The starting design is a 69-residue minibinder built around two helices, and its target is a sigma-70 family RNA polymerase sigma factor from Enterococcus cecorum. Every structure and binding outcome described here is computed, not measured.

Target sequence: MKFEWLQDYMEMQNHIAYLKKNLVRTERELWRWTYGDLSKIKLEKGSRATRLEEIIESLKQEIEITENRILDIEQFIYSLDGLESQIVRMKYIENKSLKEIAEITGYEYGYIRVKHASIKRTINFANSYREKIESKNVT

Starting binder sequence: SRRTELKLEKISYGFSVLGAVINILKLDEKIATASGEEKERLEKEKEKYEKKAYNANQRYDEVSEELAQ

Structure prediction before any mutation:
């Protein structure tokens, strides 16, 4: 079974890295128009600097909001206890192999494989709870 | 952006379903060996997590539909 939202989590981390690279590039361009080699182009200096400042503020806000939301999600995930929760965090958030998870947790690789398979079956079963709960919860 | 916020909500609801399901399965193990009032208490606690999983999964589906537009 595929955890679509875990894949979205990994893509969101890459998105944050991309936004941070854009912020650095944009801040350097603002420096060029303000103090650097482009500051001699007097006719465009003011309008270019203003536009870059708006972009920088937008990037800073998006980075901050996105990072704070990711931190909240991570705090929730890391608050879950038990081996099953450790396997999910290490496998899908920290991108570790099942062999690495076995080494870190001190369990045999085969045991971690069996637990991971059980977690995947459990999540598949939970996806069907929606249908059972809706038919049970007629009141 | 709105799309980014929806992806973050989707991620959050996905993990909420996972957390509730882990608790349901831990409770099922306890229920299998329990009896009497203890079993009834565990079954009521399990129903709480079933409702949490259902609600989180509904919100996950709503966000997923909005993202598909």
């Amino acid at each position: 079974m595929k955890f679509e939202w875990l894949q979205d989590y990994m893509e969101m981390q890459n998105h944050i890295a991309y936004l941070k690279k854009n912020l650095v590039r944009t801040e350097r361009e603002l420096w060029r128009w303000t103090y650097g080699d482009l500051s001699k182009i007097k006719l465009e200096k003011g309008s270019r600097a203003t536009r870059l400042e708006e972009i920088i503020e937008s990037l800073k806000q998006e980075i901050e909001i996105t990072e704070n939301r990711i931190l909240d999600i991570e705090q929730f995930i890391y608050s879950l206890d038990g081996l099953e929760s450790q396997i999910v965090r290490m496998k899908y958030i920290e991108n570790k192999s099942l062999k690495e998870i076995a080494e870190i947790t001190g369990y045999e690789y085969g045991y971690i494989r069996v637990k991971h398979a059980s977690i995947k079956r459990t999540i598949n079963f939970a996806n069907s709870y929606r249908e059972k709960i809706e038919s049970k919860n007629v009141t | 952006s709105r799309r980014t916020e929806l992806k973050l909500e989707k991620i959050s609801y996905g993990f909420s379903v996972l957390g509730a399901v882990i608790n349901i399965l831990k409770l099922d193990e306890k229920i299998a060996t329990a009896s009497g009032e203890e079993k009834e208490r565990l079954e009521k606690e399990k129903e709480k997590y079933e409702k949490k999983a259902y609600n989180a999964n509904q919100r996950y589906d709503e966000v997923s539909e909005e993202l598909a537009q």

The binder's first helix lays Leu8, Ile11, Phe15 and Leu18 along a largely hydrophobic stretch of the target that includes Trp5, Met12, Ile73, Ile77 and Val88. Two binder lysines add salt bridges, Lys10 to the target's Glu4 and Asp8, and Lys26 to its Asp81. The second helix reaches the target's Trp5 and the region around Arg130. This design serves as the current lead until a variant improves on it.

The first trial changes binder leucine 25 to serine, glutamate 50 to valine and tyrosine 54 to leucine. Leu25 rests on the target's Thr122, Glu50 on Ile133, and Tyr54 on Arg130, Ile133 and Glu134. For this variant, predicted affinity stays about level. Ser25 only grazes Thr122, Val50 moves to Tyr129, and Leu54 keeps just Ile133, suggesting that these contacts can be rearranged at little net cost.

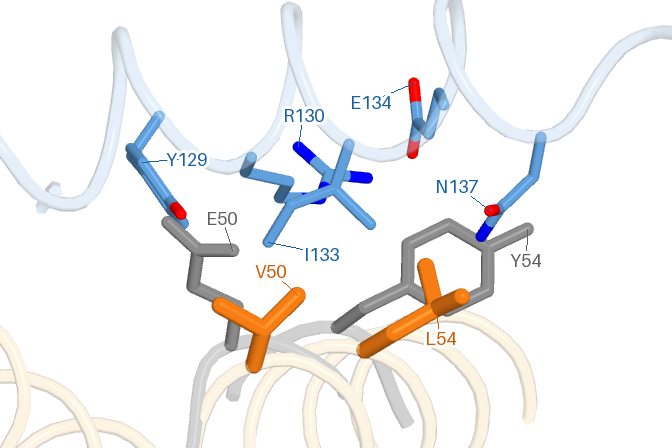
Tyrosine 54 to leucine and glutamate 50 to valine near the target's Tyr129, Arg130 and Ile133, with old side chains gray, new ones orange and target residues blue. Dashes in these pictures mark polar contacts in a single prediction; the text goes by what most predictions agree on, which may be fewer bonds.

Trial 2 changes binder alanine 20, which has no consistent contact with the target, to leucine. Predicted affinity is neither gained nor lost. Leu20 finds no partner either, so its extra hydrophobic surface apparently goes unused.

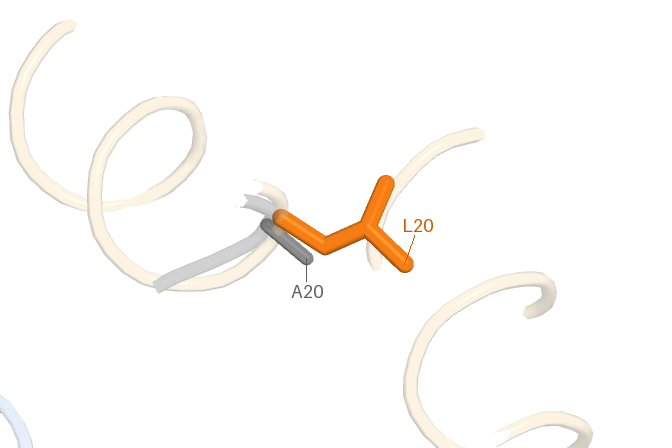
Alanine 20 to leucine, with no target residue close enough to draw.

Trial 3 changes binder leucine 25, on the target's Thr122, to isoleucine. This leaves modelled binding much as it is. Ile25 reaches Glu84 and Ile119 as well, and binder Asn57 gains a hydrogen bond to the target's Asn127, but these additions bring no clear benefit.

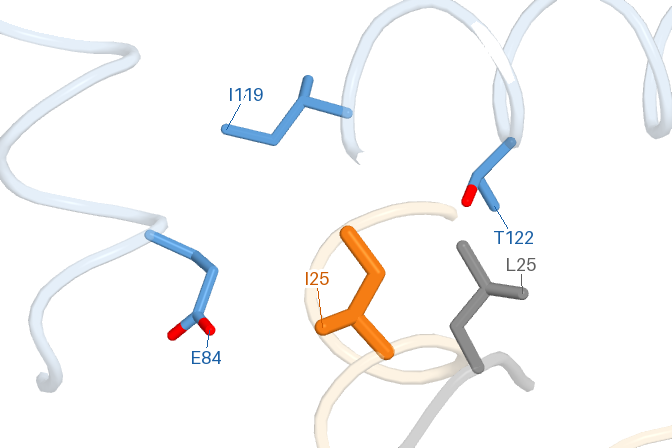
Leucine 25 to isoleucine beside the target's Glu84, Ile119 and Thr122.

Trial 4 changes binder asparagine 23 to methionine and aspartate 61 to phenylalanine. Asn23 has no lasting contact, while Asp61 forms a salt bridge with the target's Arg130. Predicted affinity rises, and the pair becomes part of the current lead. Phe61 lies against Arg130, Met23 brushes the target's Phe76 and Leu80, and binder Ile22 now meets Leu80, though Lys10 loses its bridge to Glu4. An aromatic ring against arginine can bury more surface than an exposed salt bridge, which may help here, but neither change is tested alone.

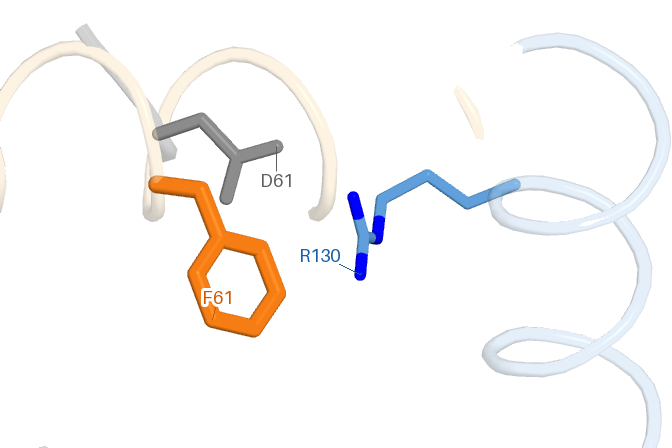
Aspartate 61 to phenylalanine beside the target's Arg130.

Trial 5 changes binder leucine 8, which touches the target's Met12, Arg69 and Ile70, to isoleucine. Computed affinity shows no real gain or loss. Ile8 keeps Met12 and Arg69 and lets go of Ile70, a contact that therefore looks dispensable.

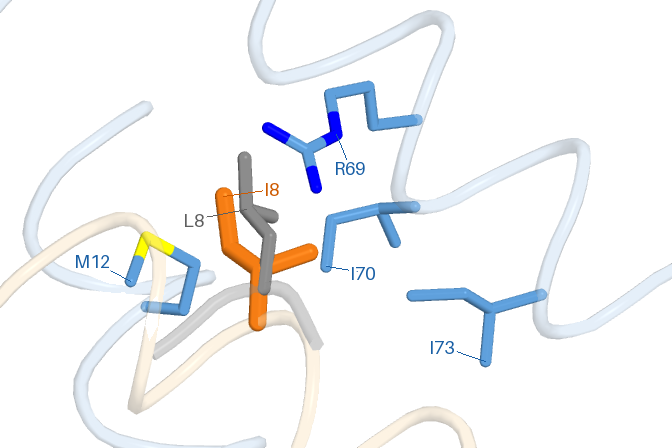
Leucine 8 to isoleucine among the target's Met12, Arg69, Ile70 and Ile73.

Trial 6 changes binder isoleucine 22, nestled against the target's Leu80, Ser85 and Val88, to methionine. The change weakens predicted binding. Met22 keeps Leu80 but trades Ser85 and Val88 for Glu84, and the return of binder Lys10's bridge to Glu4 does not compensate. A compact, branched side chain probably fills this spot better than a long, flexible one.

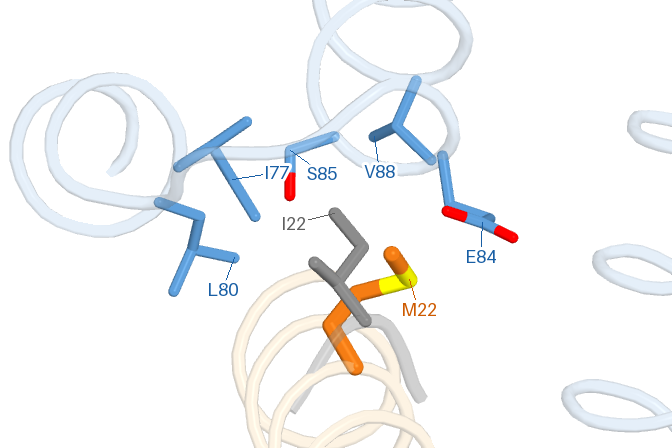
Isoleucine 22 to methionine near the target's Leu80, Glu84, Ser85 and Val88.

Trial 7 changes binder leucine 8 to serine and phenylalanine 15 to aspartate. Leu8 sits on the target's Met12, Arg69 and Ile70, and Phe15 is surrounded by Trp5, Tyr9, Ile73, Ile77 and Ile93. Predicted affinity falls sharply, and the binder can no longer be placed reliably. Burying a carboxylate among hydrophobic residues is costly, making Asp15 the likelier cause, although Ser8 may contribute.

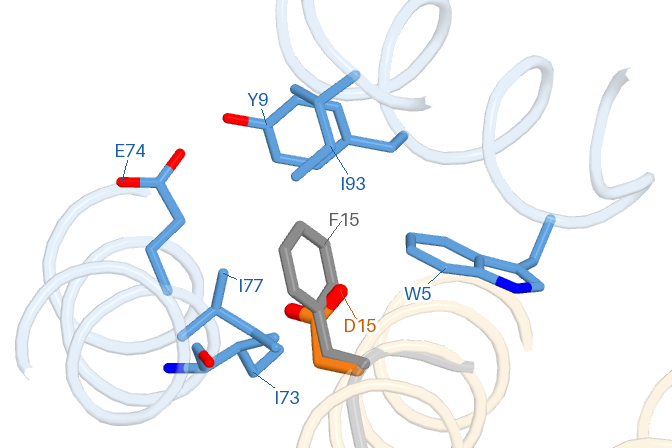
Phenylalanine 15 to aspartate, laid onto the earlier pose, among the target's Trp5, Tyr9, Ile73, Ile77 and Ile93.

Trial 8 changes binder leucine 18 to arginine, leucine 25 to arginine and glutamine 58 to alanine. Leu18 contacts the target's Phe3, Trp5, Ile77 and Val88; Leu25 contacts Glu84, Ser118, Ile119 and Thr122; Gln58 skims Arg130. Much of the predicted affinity is lost, and no dependable complex emerges. Arg18 would push a long, charged side chain into a greasy pocket, a plausible explanation that these combined changes cannot confirm.

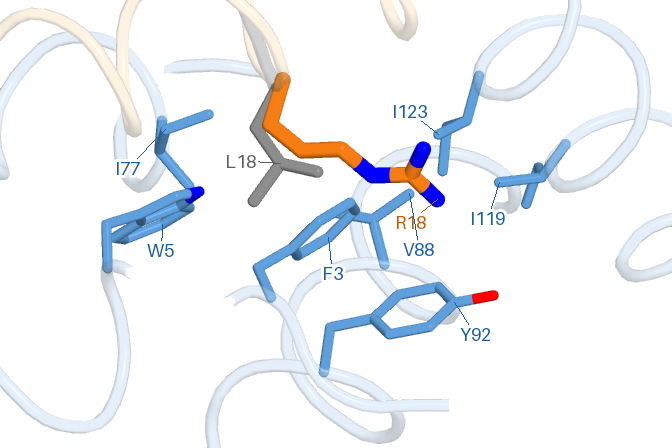
Leucine 18 to arginine, laid onto the earlier pose, near the target's Phe3, Trp5, Ile77 and Val88.

Trial 9 changes binder isoleucine 11 to alanine and phenylalanine 15 to tryptophan. Ile11 covers the target's Asp8, Tyr9 and Met12, next to the pocket holding Phe15. Together the changes greatly weaken modelled binding and leave the binder's position uncertain. Alanine may open a gap, tryptophan may overfill the pocket, or both.

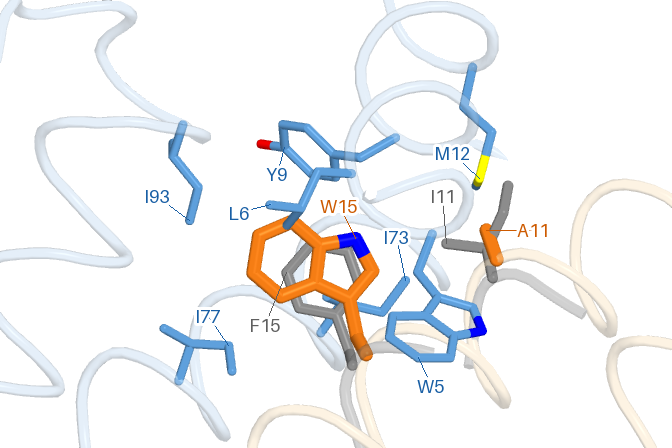
Phenylalanine 15 to tryptophan and isoleucine 11 to alanine near the target's Trp5, Tyr9, Met12 and Ile73.

Trial 10 changes binder glutamate 5 to alanine, glycine 14 to leucine and leucine 25 to isoleucine. Glu5 pairs with the target's Arg69, Gly14 just reaches Trp5, and Leu25 lies between Glu84 and the helix bearing Thr122. Predicted affinity holds about level. The Arg69 salt bridge goes, Leu14 settles on Trp5, and Ile25 gives up Ser118. The effects may each be small, or they may cancel.

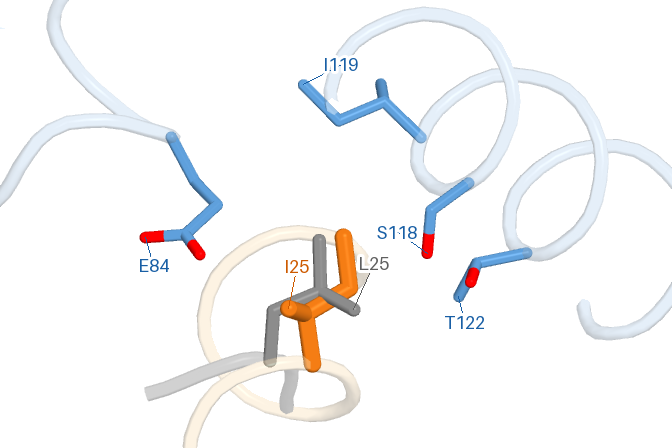
Leucine 25 to isoleucine beside the target's Glu84, Ser118, Ile119 and Thr122.

Trial 11 changes binder phenylalanine 15 to tyrosine, leucine 18 to isoleucine and tyrosine 60 to histidine. All three old side chains touch the target's Trp5, and Tyr60 also hydrogen bonds to its backbone. Predicted affinity is lost as a result. Tyr15 shifts from Trp5 to Leu6, Ile18 loses Phe3, and His60 makes only glancing contacts, without the hydrogen bond. Each substitution is conservative, but together they seem to loosen the fit around Trp5.

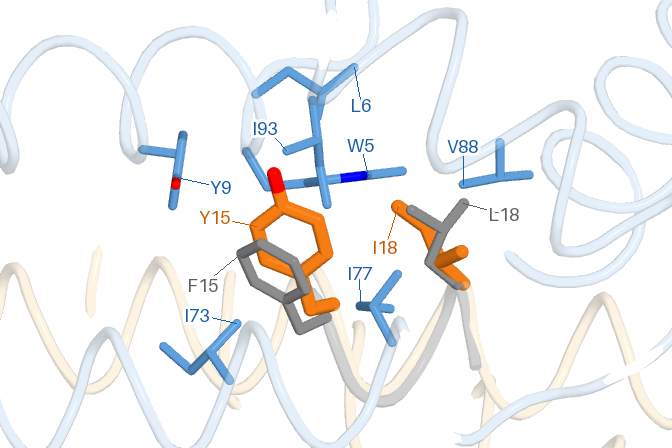
Phenylalanine 15 to tyrosine and leucine 18 to isoleucine near the target's Trp5, Leu6, Ile77 and Val88.

Trial 12 changes binder leucine 8 to glutamate, isoleucine 24 to serine and lysine 26 to arginine. Leu8 lies by the target's Met12, Ile24 leans on Thr122, and Lys26 holds Asp81 through a salt bridge and a backbone hydrogen bond. The combination severely weakens predicted binding, with no trustworthy placement. Replacing two hydrophobic contacts with polar groups could be responsible, though the arginine cannot be cleared.

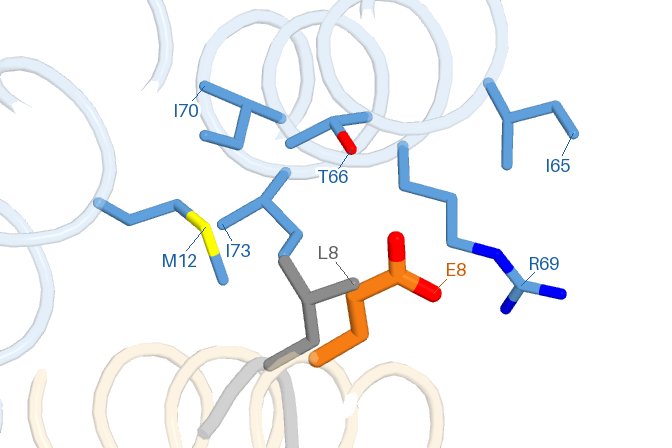
Leucine 8 to glutamate near the target's Met12, Arg69, Ile70 and Ile73.

Trial 13 changes binder valine 17, which makes no regular contact with the target, to leucine. Computed affinity rises, and Leu17 joins the current lead. It only brushes the target's Ala126, but elsewhere Met23 settles on Leu80, Asn57 hydrogen bonds to Asn127, and Lys10 regains its bridge to Glu4. The direct contact hardly explains the gain. Leucine favors helices more than valine does and may help seat the whole binder.

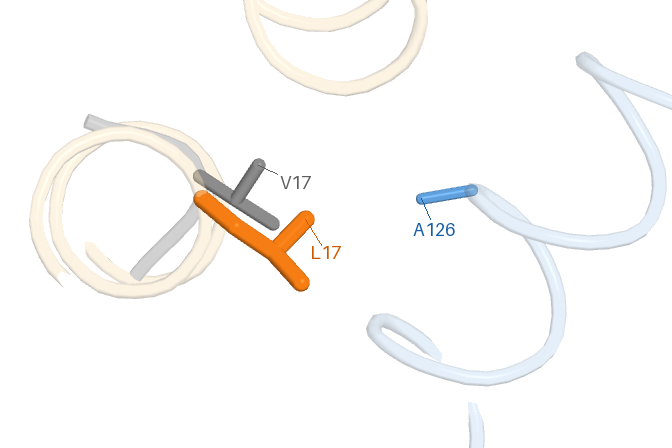
Valine 17 to leucine beside the target's Ala126.

Trial 14 changes binder leucine 8 to isoleucine, serine 12 to proline and phenylalanine 61 to methionine. Leu8 touches the target's Met12, Arg69 and Ile70, Ser12 touches Ile73, and Phe61 touches Arg130. A large share of predicted affinity is lost, and the modelled complex is unreliable. Ile8 was tolerated alone, so suspicion falls mostly on proline, which breaks backbone hydrogen bonding within a helix. Losing the ring at 61 may add to the damage.

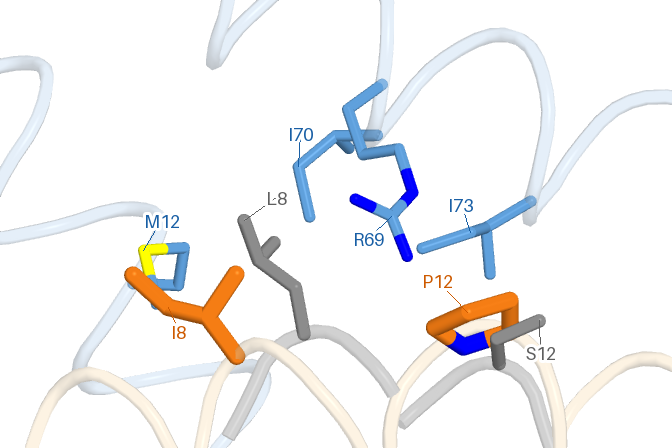
Leucine 8 to isoleucine and serine 12 to proline, laid onto the earlier pose, near the target's Met12, Arg69 and Ile73.

Trial 15 changes binder leucine 8 to glutamate, lysine 10 to histidine and glycine 14 to isoleucine. Leu8 rests by the target's Met12, Lys10 bridges to Glu4 and Asp8 while touching Trp5, and Gly14 grazes Trp5. These changes weaken expected binding drastically, leaving no convincing fit. Histidine, being shorter and mostly neutral, is unlikely to maintain the salt bridges. Glu8 also appears in a second large loss, though again in company.

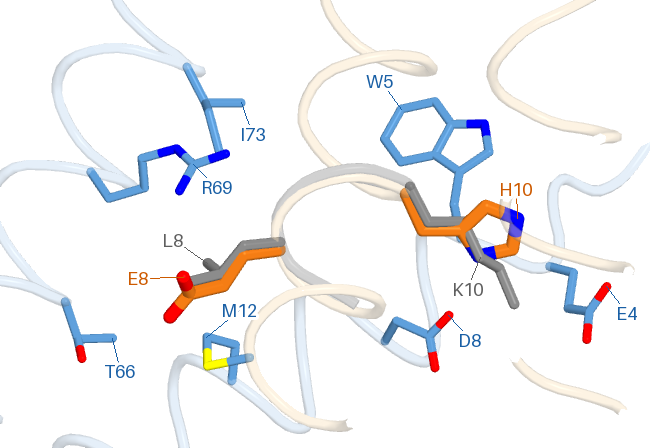
Leucine 8 to glutamate and lysine 10 to histidine, laid onto the earlier pose, near the target's Glu4, Asp8, Met12 and Arg69.

Trial 16 changes binder valine 21, alanine 53 and phenylalanine 61 each to leucine. Val21 sits on the target's Thr122 and Ile123, Ala53 just meets Ala126, and Phe61 covers Arg130. Predicted affinity falls steeply, and where the binder sits becomes doubtful. Enlarging two residues that face the same target helix may crowd it, and the aromatic contact with Arg130 is removed at the same time.

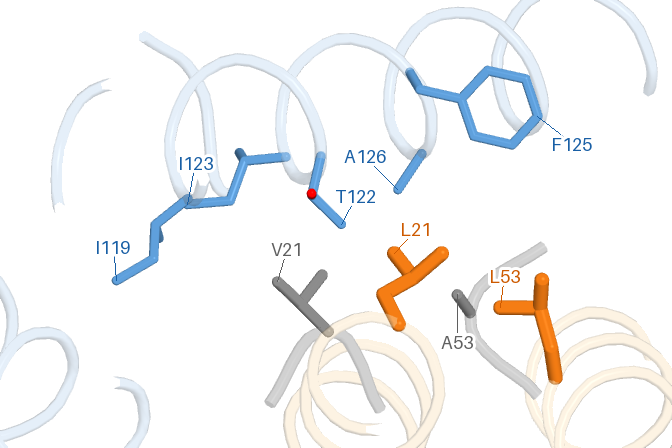
Valine 21 to leucine and alanine 53 to leucine near the target's Thr122, Ile123 and Ala126.

Trial 17 changes binder leucine 8 to glutamine, asparagine 57 to serine and serine 64 to lysine. Leu8 contacts the target's Met12, Arg69 and Ile70, Asn57 hydrogen bonds to Asn127, and Ser64 has no stable partner. Predicted affinity is gained, and all three changes pass into the current lead. Gln8 retains only Met12, Ser57 preserves the hydrogen bond, and Lys64 comes lightly against the target's Glu4. Binder Ile22 adds Glu84, while binder Glu5 loses its bridge to Arg69. A positive charge near Glu4 could help, but the contacts do not clearly account for the improvement. Position 8 evidently need not be hydrophobic.

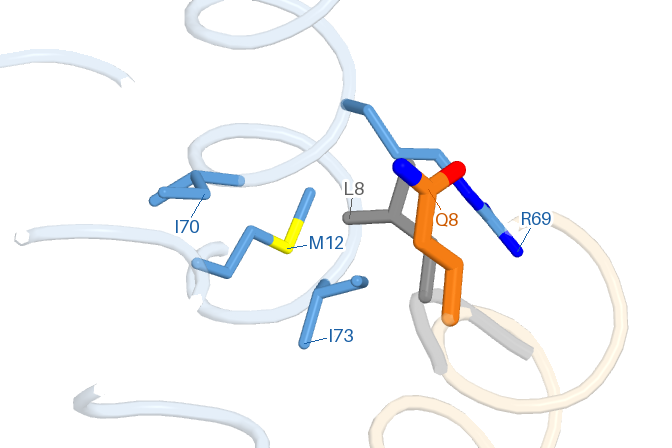
Leucine 8 to glutamine near the target's Met12, Arg69, Ile70 and Ile73.

Trial 18 changes binder lysine 10 to arginine and leucine 25 to isoleucine. Lys10 lies against the target's Glu4 and Trp5 and bridges to Glu4 and Asp8, while Leu25 touches Glu84, Ser118 and Ile119. The pair weakens predicted binding. Arg10 keeps the salt bridges but loses the close packing, and Ile25 adds Thr122. Since Ile25 made little difference earlier, arginine is the likelier cause, which suggests that lysine's shape matters along with its charge.

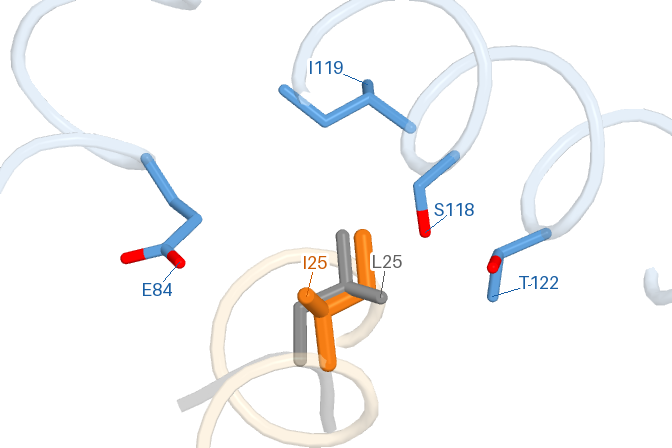
Leucine 25 to isoleucine beside the target's Glu84, Ser118, Ile119 and Thr122.

The best design is the one from trial 17, carrying Gln8, Leu17, Met23, Ser57, Phe61 and Lys64. Its interface is modelled with confidence, and it is predicted to bind far better than the starting design.

Final binder sequence: SRRTELKQEKISYGFSLLGAVIMILKLDEKIATASGEEKERLEKEKEKYEKKAYNASQRYFEVKEELAQ

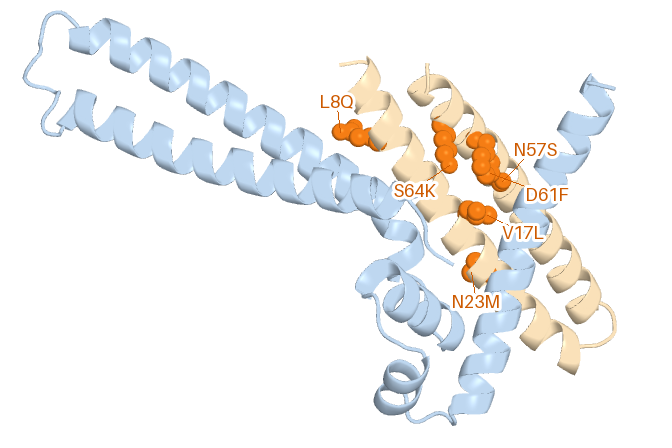
The final complex, with the target pale blue, the binder pale orange and side chains that differ from the start shown as orange spheres.

For this target, the predictions favor an unbroken first helix with a closely fitted hydrophobic face. Binder Phe15 and Leu18 fill the surface around the target's Trp5, Ile73, Ile77 and Val88, flanked by Ile11, a compact Val21 and a branched Ile22. Around that core, they favor keeping binder Lys10 by the target's Glu4 and Asp8, Lys26 by Asp81, and Tyr60 on Trp5. Leucine at 17 is the one improvement isolated on its own. Methionine at 23, phenylalanine against Arg130 at 61, glutamine at 8, serine bonded to Asn127 at 57 and lysine at 64 are supported only in their combinations.

Binder positions 20, 50 and 54 appear forgiving, and position 25 accepts serine or isoleucine. The predictions disfavor methionine at 22 and, with less certainty because the changes came in groups, charge at 15 or 18, proline at 12, glutamate at 8, replacing Lys10, shrinking Ile11, and added bulk at 15, 21 or 53.